Designing a minibinder for a DDE domain-containing protein

A tryptophan on a β-strand, flanked by a methionine and a leucine, marks this site on the target, a DDE domain-containing protein from Candidatus Calditenuaceae archaeon HR02. Every structure and effect on binding described here comes from computation, not from a laboratory test.

Target sequence: MFMGFLDGLRTPVPVVLYALFLIDDTEVRLGGSSAWFFIAYEPLERKILGMWLSWTRNQLVVERFLRELVRRFGRHPVYADGGSHYLAACKSLGLEHRV

Starting binder, 66 residues: QISLEDFMNALAQALKEELGFKNLAVINFPGGDDEEEVFLFTPEKISPEAVKRILEIAKEVEKKLQ

Modelled complex:
């Protein structure tokens, strides 16, 4: 019966599971201007999910990073600081935000 | 003038030298000047302690490029 297989698709069954996104950022100065370096990490798989550099640190940039993470690794809770840009981006994408 | 891509290339080299990363890709998404983004990707596994070191290396690269 194929119904158990379809239930597996609705409820993930033996896949490589990324459990969460740890995101951190830091400012770097480039030629007298500020840029923002972002890193996303999955600690259970011990994998860097991506590193980004952007001239801005705002909701739109974070949404772009999060959308790429979701596209590649699925939807998972986001652990980041309580900055309004993370809160807003997670809310916009329907991702759980944890501080 | 230091570009986002120049920084990420320097960071990739520093990560190869200090942390042994071998498969690094720098991808530039050009747009307007204020919308440019650069990605650095690696498939390698890394400890949580090394993640903190990456952030420190990024600050060291910043100083070297000043």
């Amino acid at each position: 019966m194929f119904m158990g297989f379809l239930d597996g698709l609705r409820t993930p069954v033996p896949v490589v599971l990324y459990a969460l996104f740890l995101i951190d950022d830091t400012e770097v100065r480039l030629g007298g201007s500020s840029a923002w370096f972002f890193i996303a990490y999955e600690p259970l798989e011990r994998k860097i999910l991506g590193m980004w550099l952007s001239w801005t640190r705002n909701q739109l940039v974070v949404e772009r990073f999060l959308r790429e993470l979701v596209r590649r690794f699925g939807r998972h809770p986001v652990y980041a600081d309580g900055g309004s840009h993370y809160l807003a981006a997670c809310k916009s994408l329907g991702l759980e935000h944890r501080v | 003038q230091i570009s986002l891509e120049d920084f990420m290339n320097a960071l990739a080299q520093a990560l190869k030298e200090e942390l042994g990363f071998k498969n690094l890709a720098v991808i530039n998404f050009p747009g307007g000047d204020d919308e440019e983004e650069v990605f650095l990707f690696t498939p390698e596994k890394i400890s949580p302690e090394a993640v903190k070191r990456i952030l420190e290396i990024a600050k060291e690269v910043e100083k070297k490029l000043q």

The binder pairs its second strand with that target strand and lays two helices against the neighbouring surface. All swaps are in the binder. Each mutant is made from, and compared with, the working design, meaning the best so far.

1. What does methionine in place of Phe39 do to affinity? Prediction: nothing meaningful. Either side chain rests against target Trp52 from the binder's second strand, suggesting that this contact does not require an aromatic ring. The starting binder remains the working design.

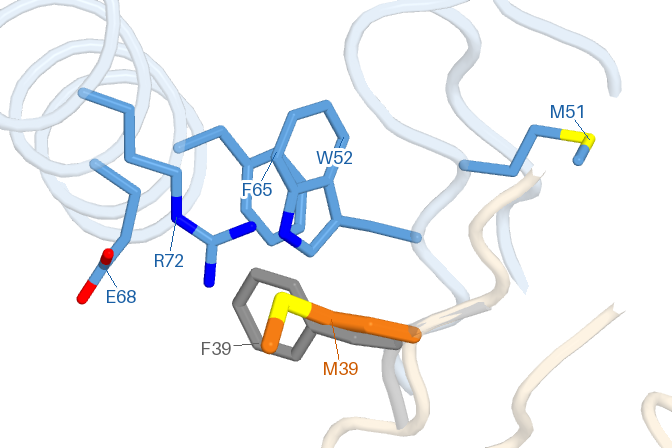
Methionine (orange) in place of Phe39 (gray), with target residues including Trp52 and Phe65 in blue. In every panel, a dashed line is a polar contact in that particular model; the discussion ignores those that don't recur across predictions.

2. Is binding better or worse with valine in place of Thr42 and aspartate in place of Glu44? Prediction: far worse. Loop position 42 trades target Ile48 for Met51, and position 44 loses its faint contact with target Arg46. The loop may sit less well, but neither swap can be blamed alone.

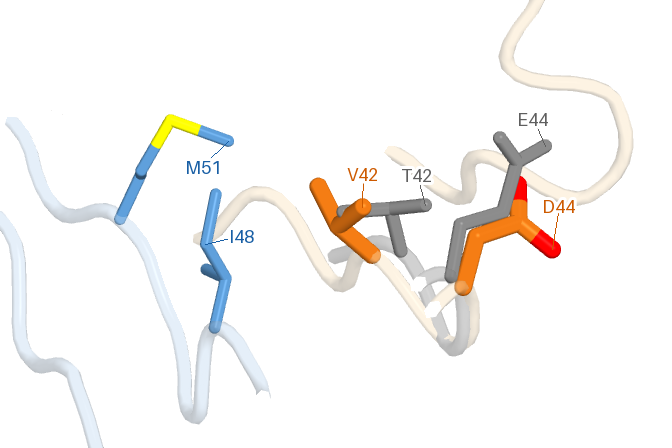
Valine in place of Thr42 and aspartate in place of Glu44, with target Ile48 and Met51.

3. Does binding rise with leucine in place of Met8? Prediction: no, it falls. From the first helix, methionine reaches target Phe37, Met51, Trp52 and Leu53; leucine keeps only Leu53. Both are hydrophobic, so methionine's longer, unbranched shape probably makes the difference.

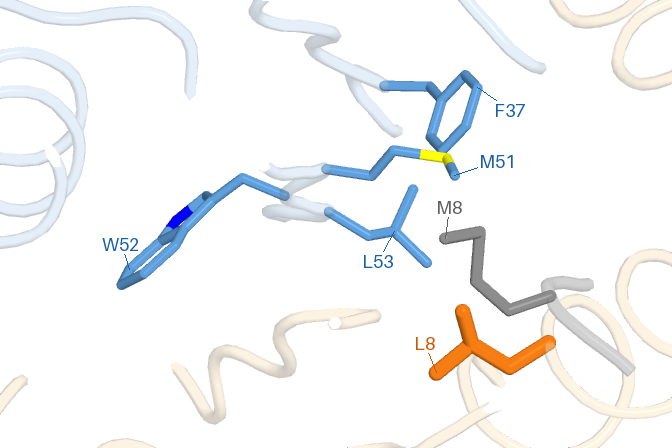
Leucine in place of Met8, with target Phe37, Met51, Trp52 and Leu53.

4. Does asparagine in place of Gln66 affect binding at all? Prediction: not really. The glutamine grazes target Arg29, whereas asparagine hydrogen-bonds to the backbone of target Arg29 and Gly31. Bonds at a chain end may gain little over bonds to water.

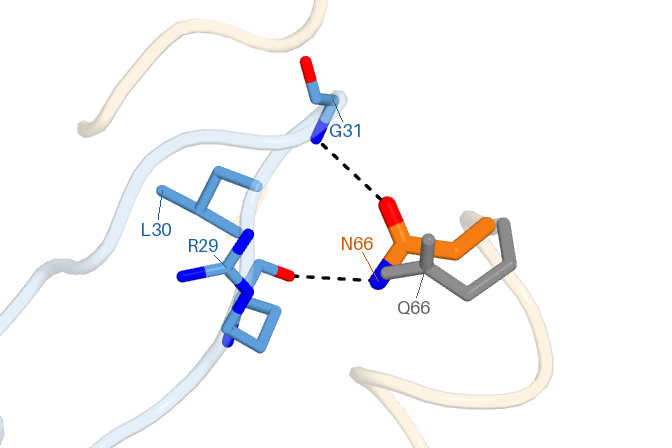
Asparagine in place of Gln66, with target Arg29, Leu30 and Gly31.

5. How would binding shift with glutamine in place of Asp34? Prediction: it would probably not shift. This loop position gives up only a glancing contact with target Trp55. Binder Phe29 newly meets target Trp52, Phe65 and Glu68, without evident benefit.

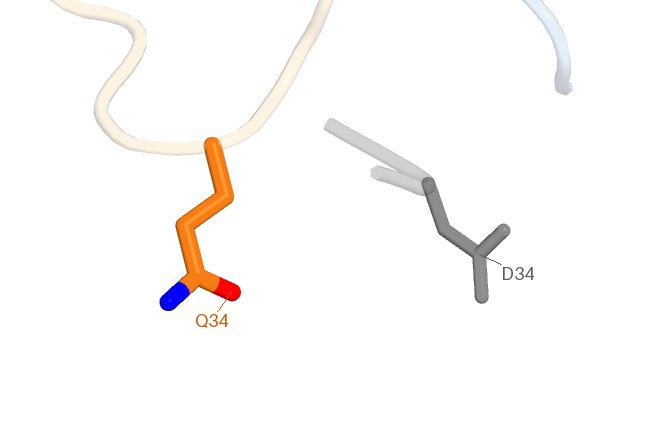
Glutamine in place of Asp34, the old binder overlaid on the new pose, with no target residue close enough to draw.

6. What do tyrosine in place of Asp34 and valine in place of Phe39 do to affinity? Prediction: it holds steady. Tyrosine merely brushes target Trp55 and Thr56, and valine loses the contact with target Trp52. That contact appears dispensable here.

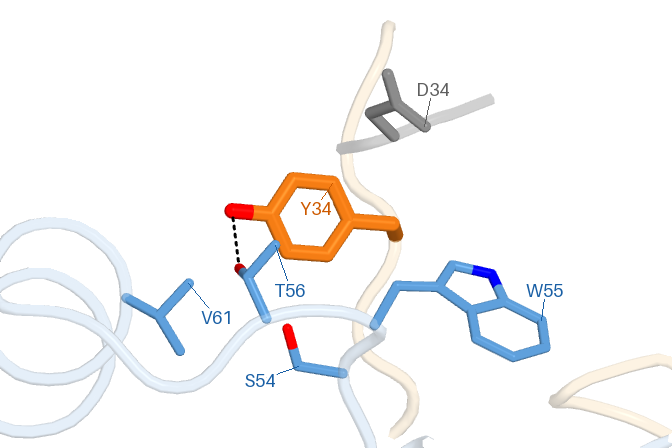
Tyrosine in place of Asp34, the old binder overlaid on the new pose, with target Trp55 and Thr56.

7. Is binding better or worse with methionine in place of Phe41 and aspartate in place of Glu62? Prediction: much worse. Methionine meets target Gly50 and Arg72, where phenylalanine had no settled partner. The shorter aspartate touches target Arg29 and Leu30 but loses Val28 and the hydrogen bond to Arg29's backbone. Binder Lys59 also loses its bond to the backbone of target Glu27. Either swap could be responsible.

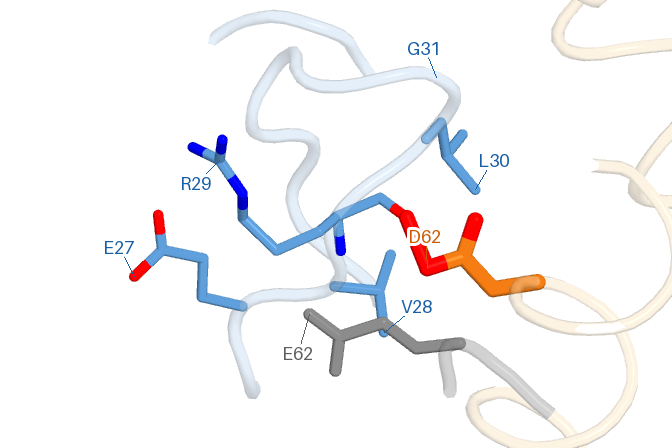
Aspartate in place of Glu62, with target Glu27 through Gly31.

8. Does binding rise with valine in place of Pro48 and serine in place of Glu62? Prediction: no, it stays flat. Valine keeps proline's contact with target Tyr41 and adds a hydrogen bond through its backbone. Serine only skims target Val28 to Leu30, and the bonds to target Arg29 and Glu27 vanish again, so their loss alone seems unlikely to explain mutant 7.

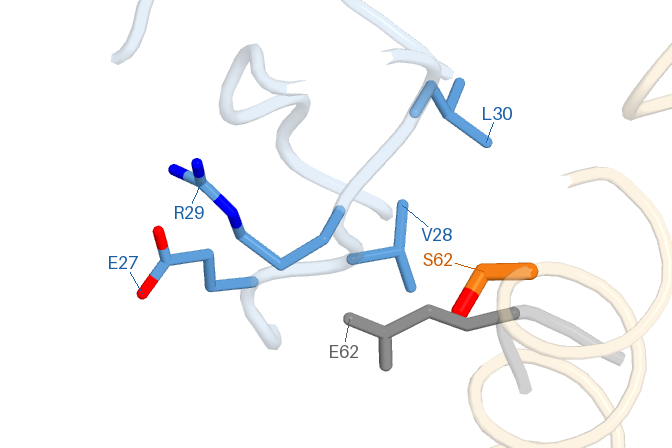
Serine in place of Glu62, with target Glu27 through Leu30.

9. Do leucine in place of Met8 and valine in place of Ile54 affect binding at all? Prediction: yes, they weaken it. Valine preserves the contacts with target Phe37 and Ile39, while leucine again retains only target Leu53. Given mutant 3, the leucine is the likelier cause.

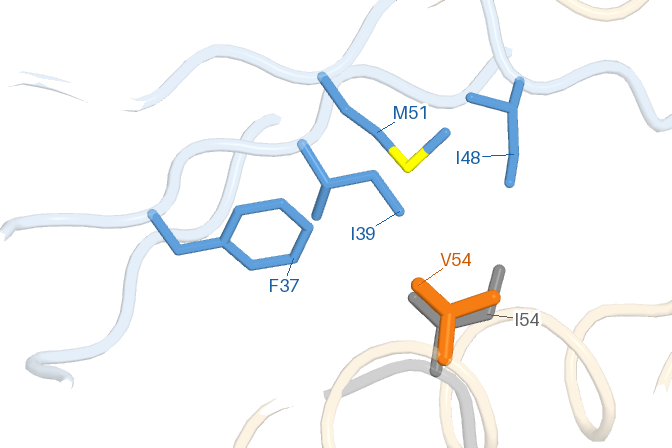
Valine in place of Ile54, with target Phe37, Ile39, Ile48 and Met51.

10. How would binding shift with alanine in place of Val38 and tyrosine in place of Phe41? Prediction: probably very little. Position 38 loses its backbone pairing with target Leu53, and tyrosine, like phenylalanine, finds no lasting partner. The contacts do not explain why the lost pairing is tolerated.

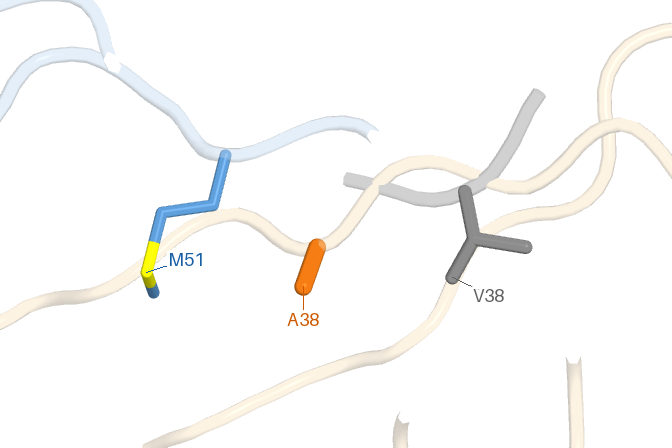
Alanine in place of Val38, the old binder overlaid on the new pose, with target Met51.

11. What does tyrosine in place of Phe21 do to affinity? Prediction: it lowers it sharply. The loop phenylalanine leans on target Ile48, a contact tyrosine fails to hold, although binder Ile54 now reaches that residue. The added hydroxyl is probably hard to accommodate in these nonpolar surroundings.

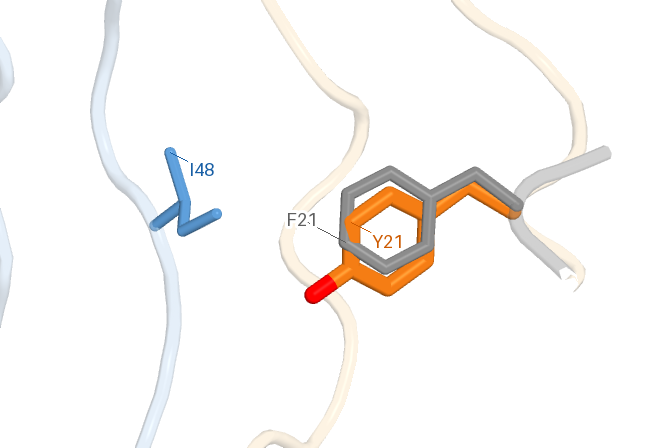
Tyrosine in place of Phe21, with target Ile48.

12. Is binding better or worse with tyrosine in place of Phe39 and phenylalanine in place of Ala58? Prediction: worse. Tyrosine keeps target Trp52 and adds Phe65. Position 58, in the second helix, spreads from target Phe37 to Val28, Leu30 and Leu53 as well. However, binder Phe7, Met8 and Ile54 lose target Val28, Phe37 and Ile39 respectively. The new ring may crowd its neighbours, though neither swap is tested alone.

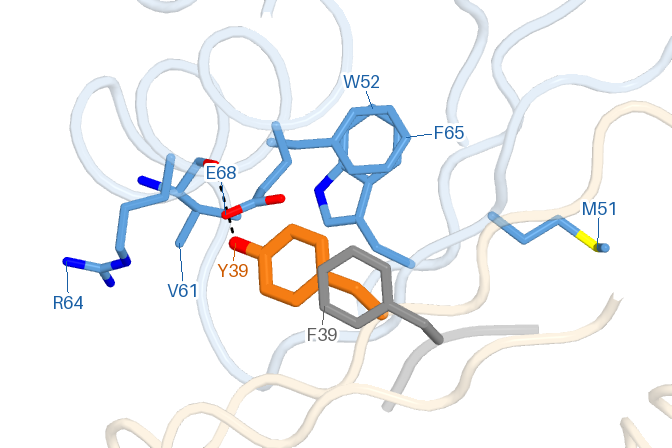
Tyrosine in place of Phe39, with target residues including Trp52 and Phe65.

13. Does binding rise with methionine in place of Phe41 and isoleucine in place of Glu44? Prediction: no, it falls. The previously unengaged position 41 meets target Ile48 and Met51, while binder Leu40 stops resting against the latter. Position 44 stays marginal. The methionine, shared with mutant 7, is a suspect but is never isolated.

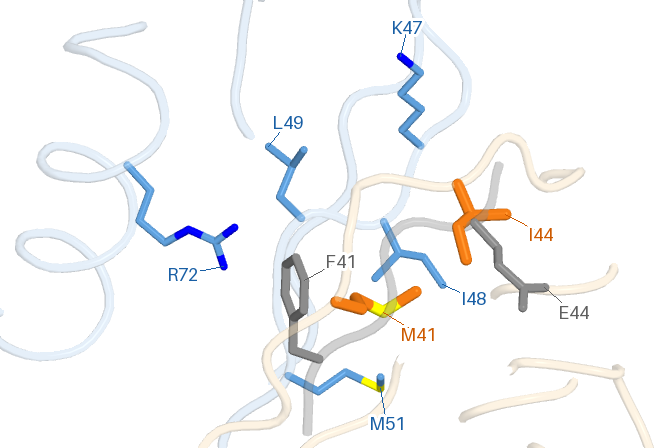
Methionine in place of Phe41 and isoleucine in place of Glu44, with target Lys47, Ile48 and Met51.

14. Does glutamine in place of Ile46 affect binding at all? Prediction: yes, it strengthens it. This loop residue keeps its backbone hydrogen bonds to target Tyr41 and Arg46 and its contact with Ile48, but no longer presses against Tyr41. Elsewhere, binder Phe29 meets target Trp52 and Glu68, and binder Glu37 hydrogen-bonds to that tryptophan. The gain may therefore be indirect, although similar Phe29 contacts bring none in mutant 5. This mutant becomes the working design.

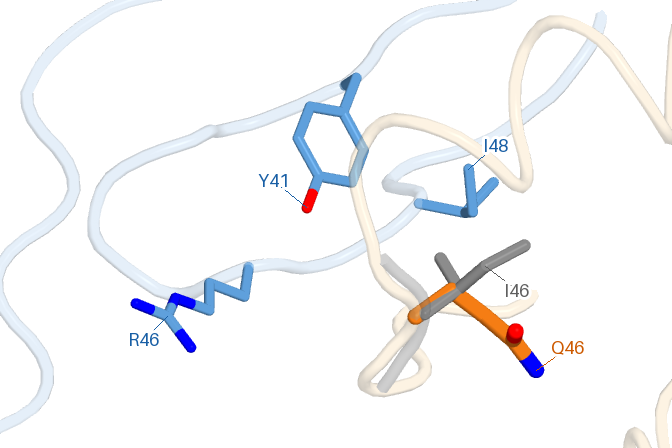
Glutamine in place of Ile46, with target Tyr41, Arg46 and Ile48.

15. How would binding shift with arginine in place of Glu37? Prediction: it would likely weaken. The glutamate forms a salt bridge with target Arg64, hydrogen-bonds to Trp52 and touches Ser54. Arginine loses all of this and makes only a backbone pairing with target Leu53. A positive charge probably suits the neighbourhood of target Arg64 poorly.

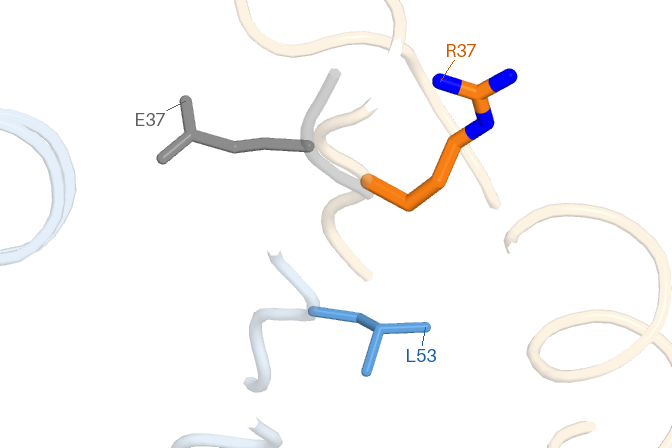
Arginine in place of Glu37, the old binder overlaid on the new pose, with target Leu53.

16. What do leucine in place of Met8 and isoleucine in place of Phe41 do to affinity? Prediction: they lower it. Position 41, which in the working design rests on target Arg72 and Phe73, moves onto Ile48, Leu49 and Gly50, with a backbone hydrogen bond to Arg72. Leucine once more reaches only target Leu53, which could account for the drop by itself.

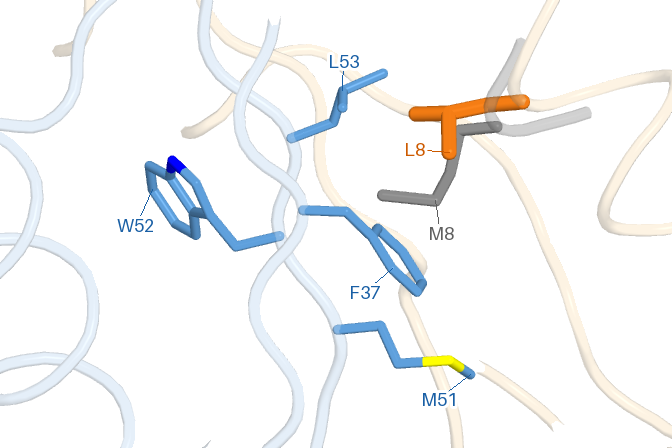
Leucine in place of Met8, with target Phe37, Met51, Trp52 and Leu53.

17. Is binding better or worse with proline in place of Leu4 and alanine in place of Glu62? Prediction: better. Proline keeps target Leu53 and Trp55 but releases Ser54, and alanine largely withdraws from target Val28 and Arg29. Binder Phe7 gains target Phe37, binder Glu37 hydrogen-bonds to target Ser54, and binder Lys52 forms a salt bridge with target Asp24. Proline often suits the start of a helix and alanine its body, but the credit cannot be divided. Both swaps join the working design.

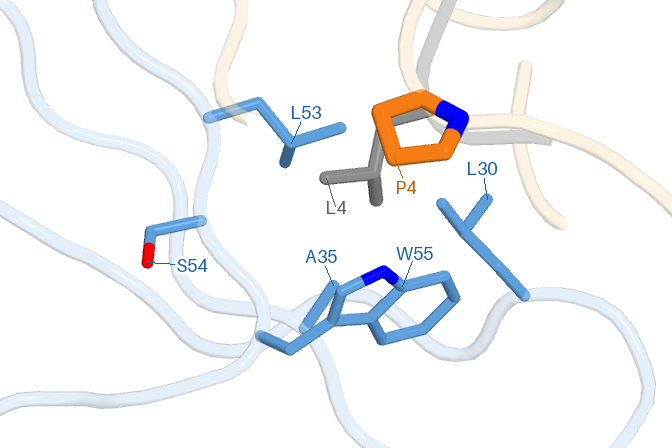
Proline in place of Leu4, with target Leu53, Ser54 and Trp55.

18. Does binding rise with serine in place of Pro43 and glutamate in place of Pro48? Prediction: no, it falls. Pro43 sits against target Phe73, which serine scarcely reaches. Glutamate keeps the contact with target Tyr41 and adds a backbone hydrogen bond. The lost packing, or the flexibility from removing both prolines, may be the cost.

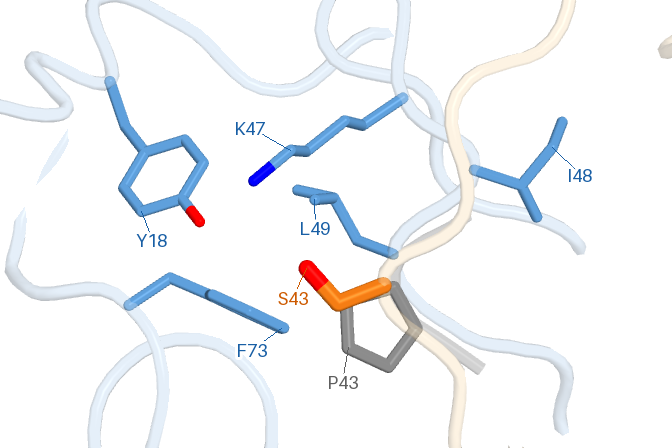
Serine in place of Pro43, with target Tyr18, Lys47, Ile48 and Phe73.

The best design overall is mutant 17, with proline in place of Leu4, glutamine in place of Ile46 and alanine in place of Glu62. It is predicted to bind far better than the starting binder, and its interface is modelled with confidence.

Final sequence: QISPEDFMNALAQALKEELGFKNLAVINFPGGDDEEEVFLFTPEKQSPEAVKRILEIAKEVAKKLQ

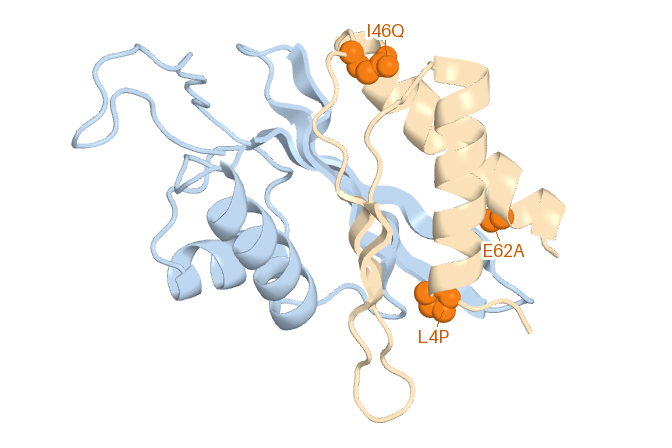
The final complex, with the target pale blue, the binder pale orange and the changed side chains as orange spheres.

The predictions favor a binder whose backbone, at positions 38, 40, 42, 44 and 46, pairs with the target strand running from Arg46 to Leu53. Beside that pairing, hydrophobic side chains at binder positions 7, 8, 11, 15, 21, 54 and 55 cover target Phe37, Ile39, Ile48, Met51 and Leu53. Single swaps give the clearest preferences in the binder: a long, flexible methionine at 8, a nonpolar phenylalanine at 21, glutamine at 46, and an acidic residue at 37 facing target Arg64 and Trp52. Paired swaps suggest, less firmly, proline at 4 together with alanine at 62, and keeping Thr42, Pro43, an aromatic residue at 41 and a small one at 58.

Binder positions 34, 39 and 66 appear more forgiving. The predictions disfavor leucine at 8, tyrosine at 21 and arginine at 37, and they caution against added bulk that makes new contacts at the expense of existing ones.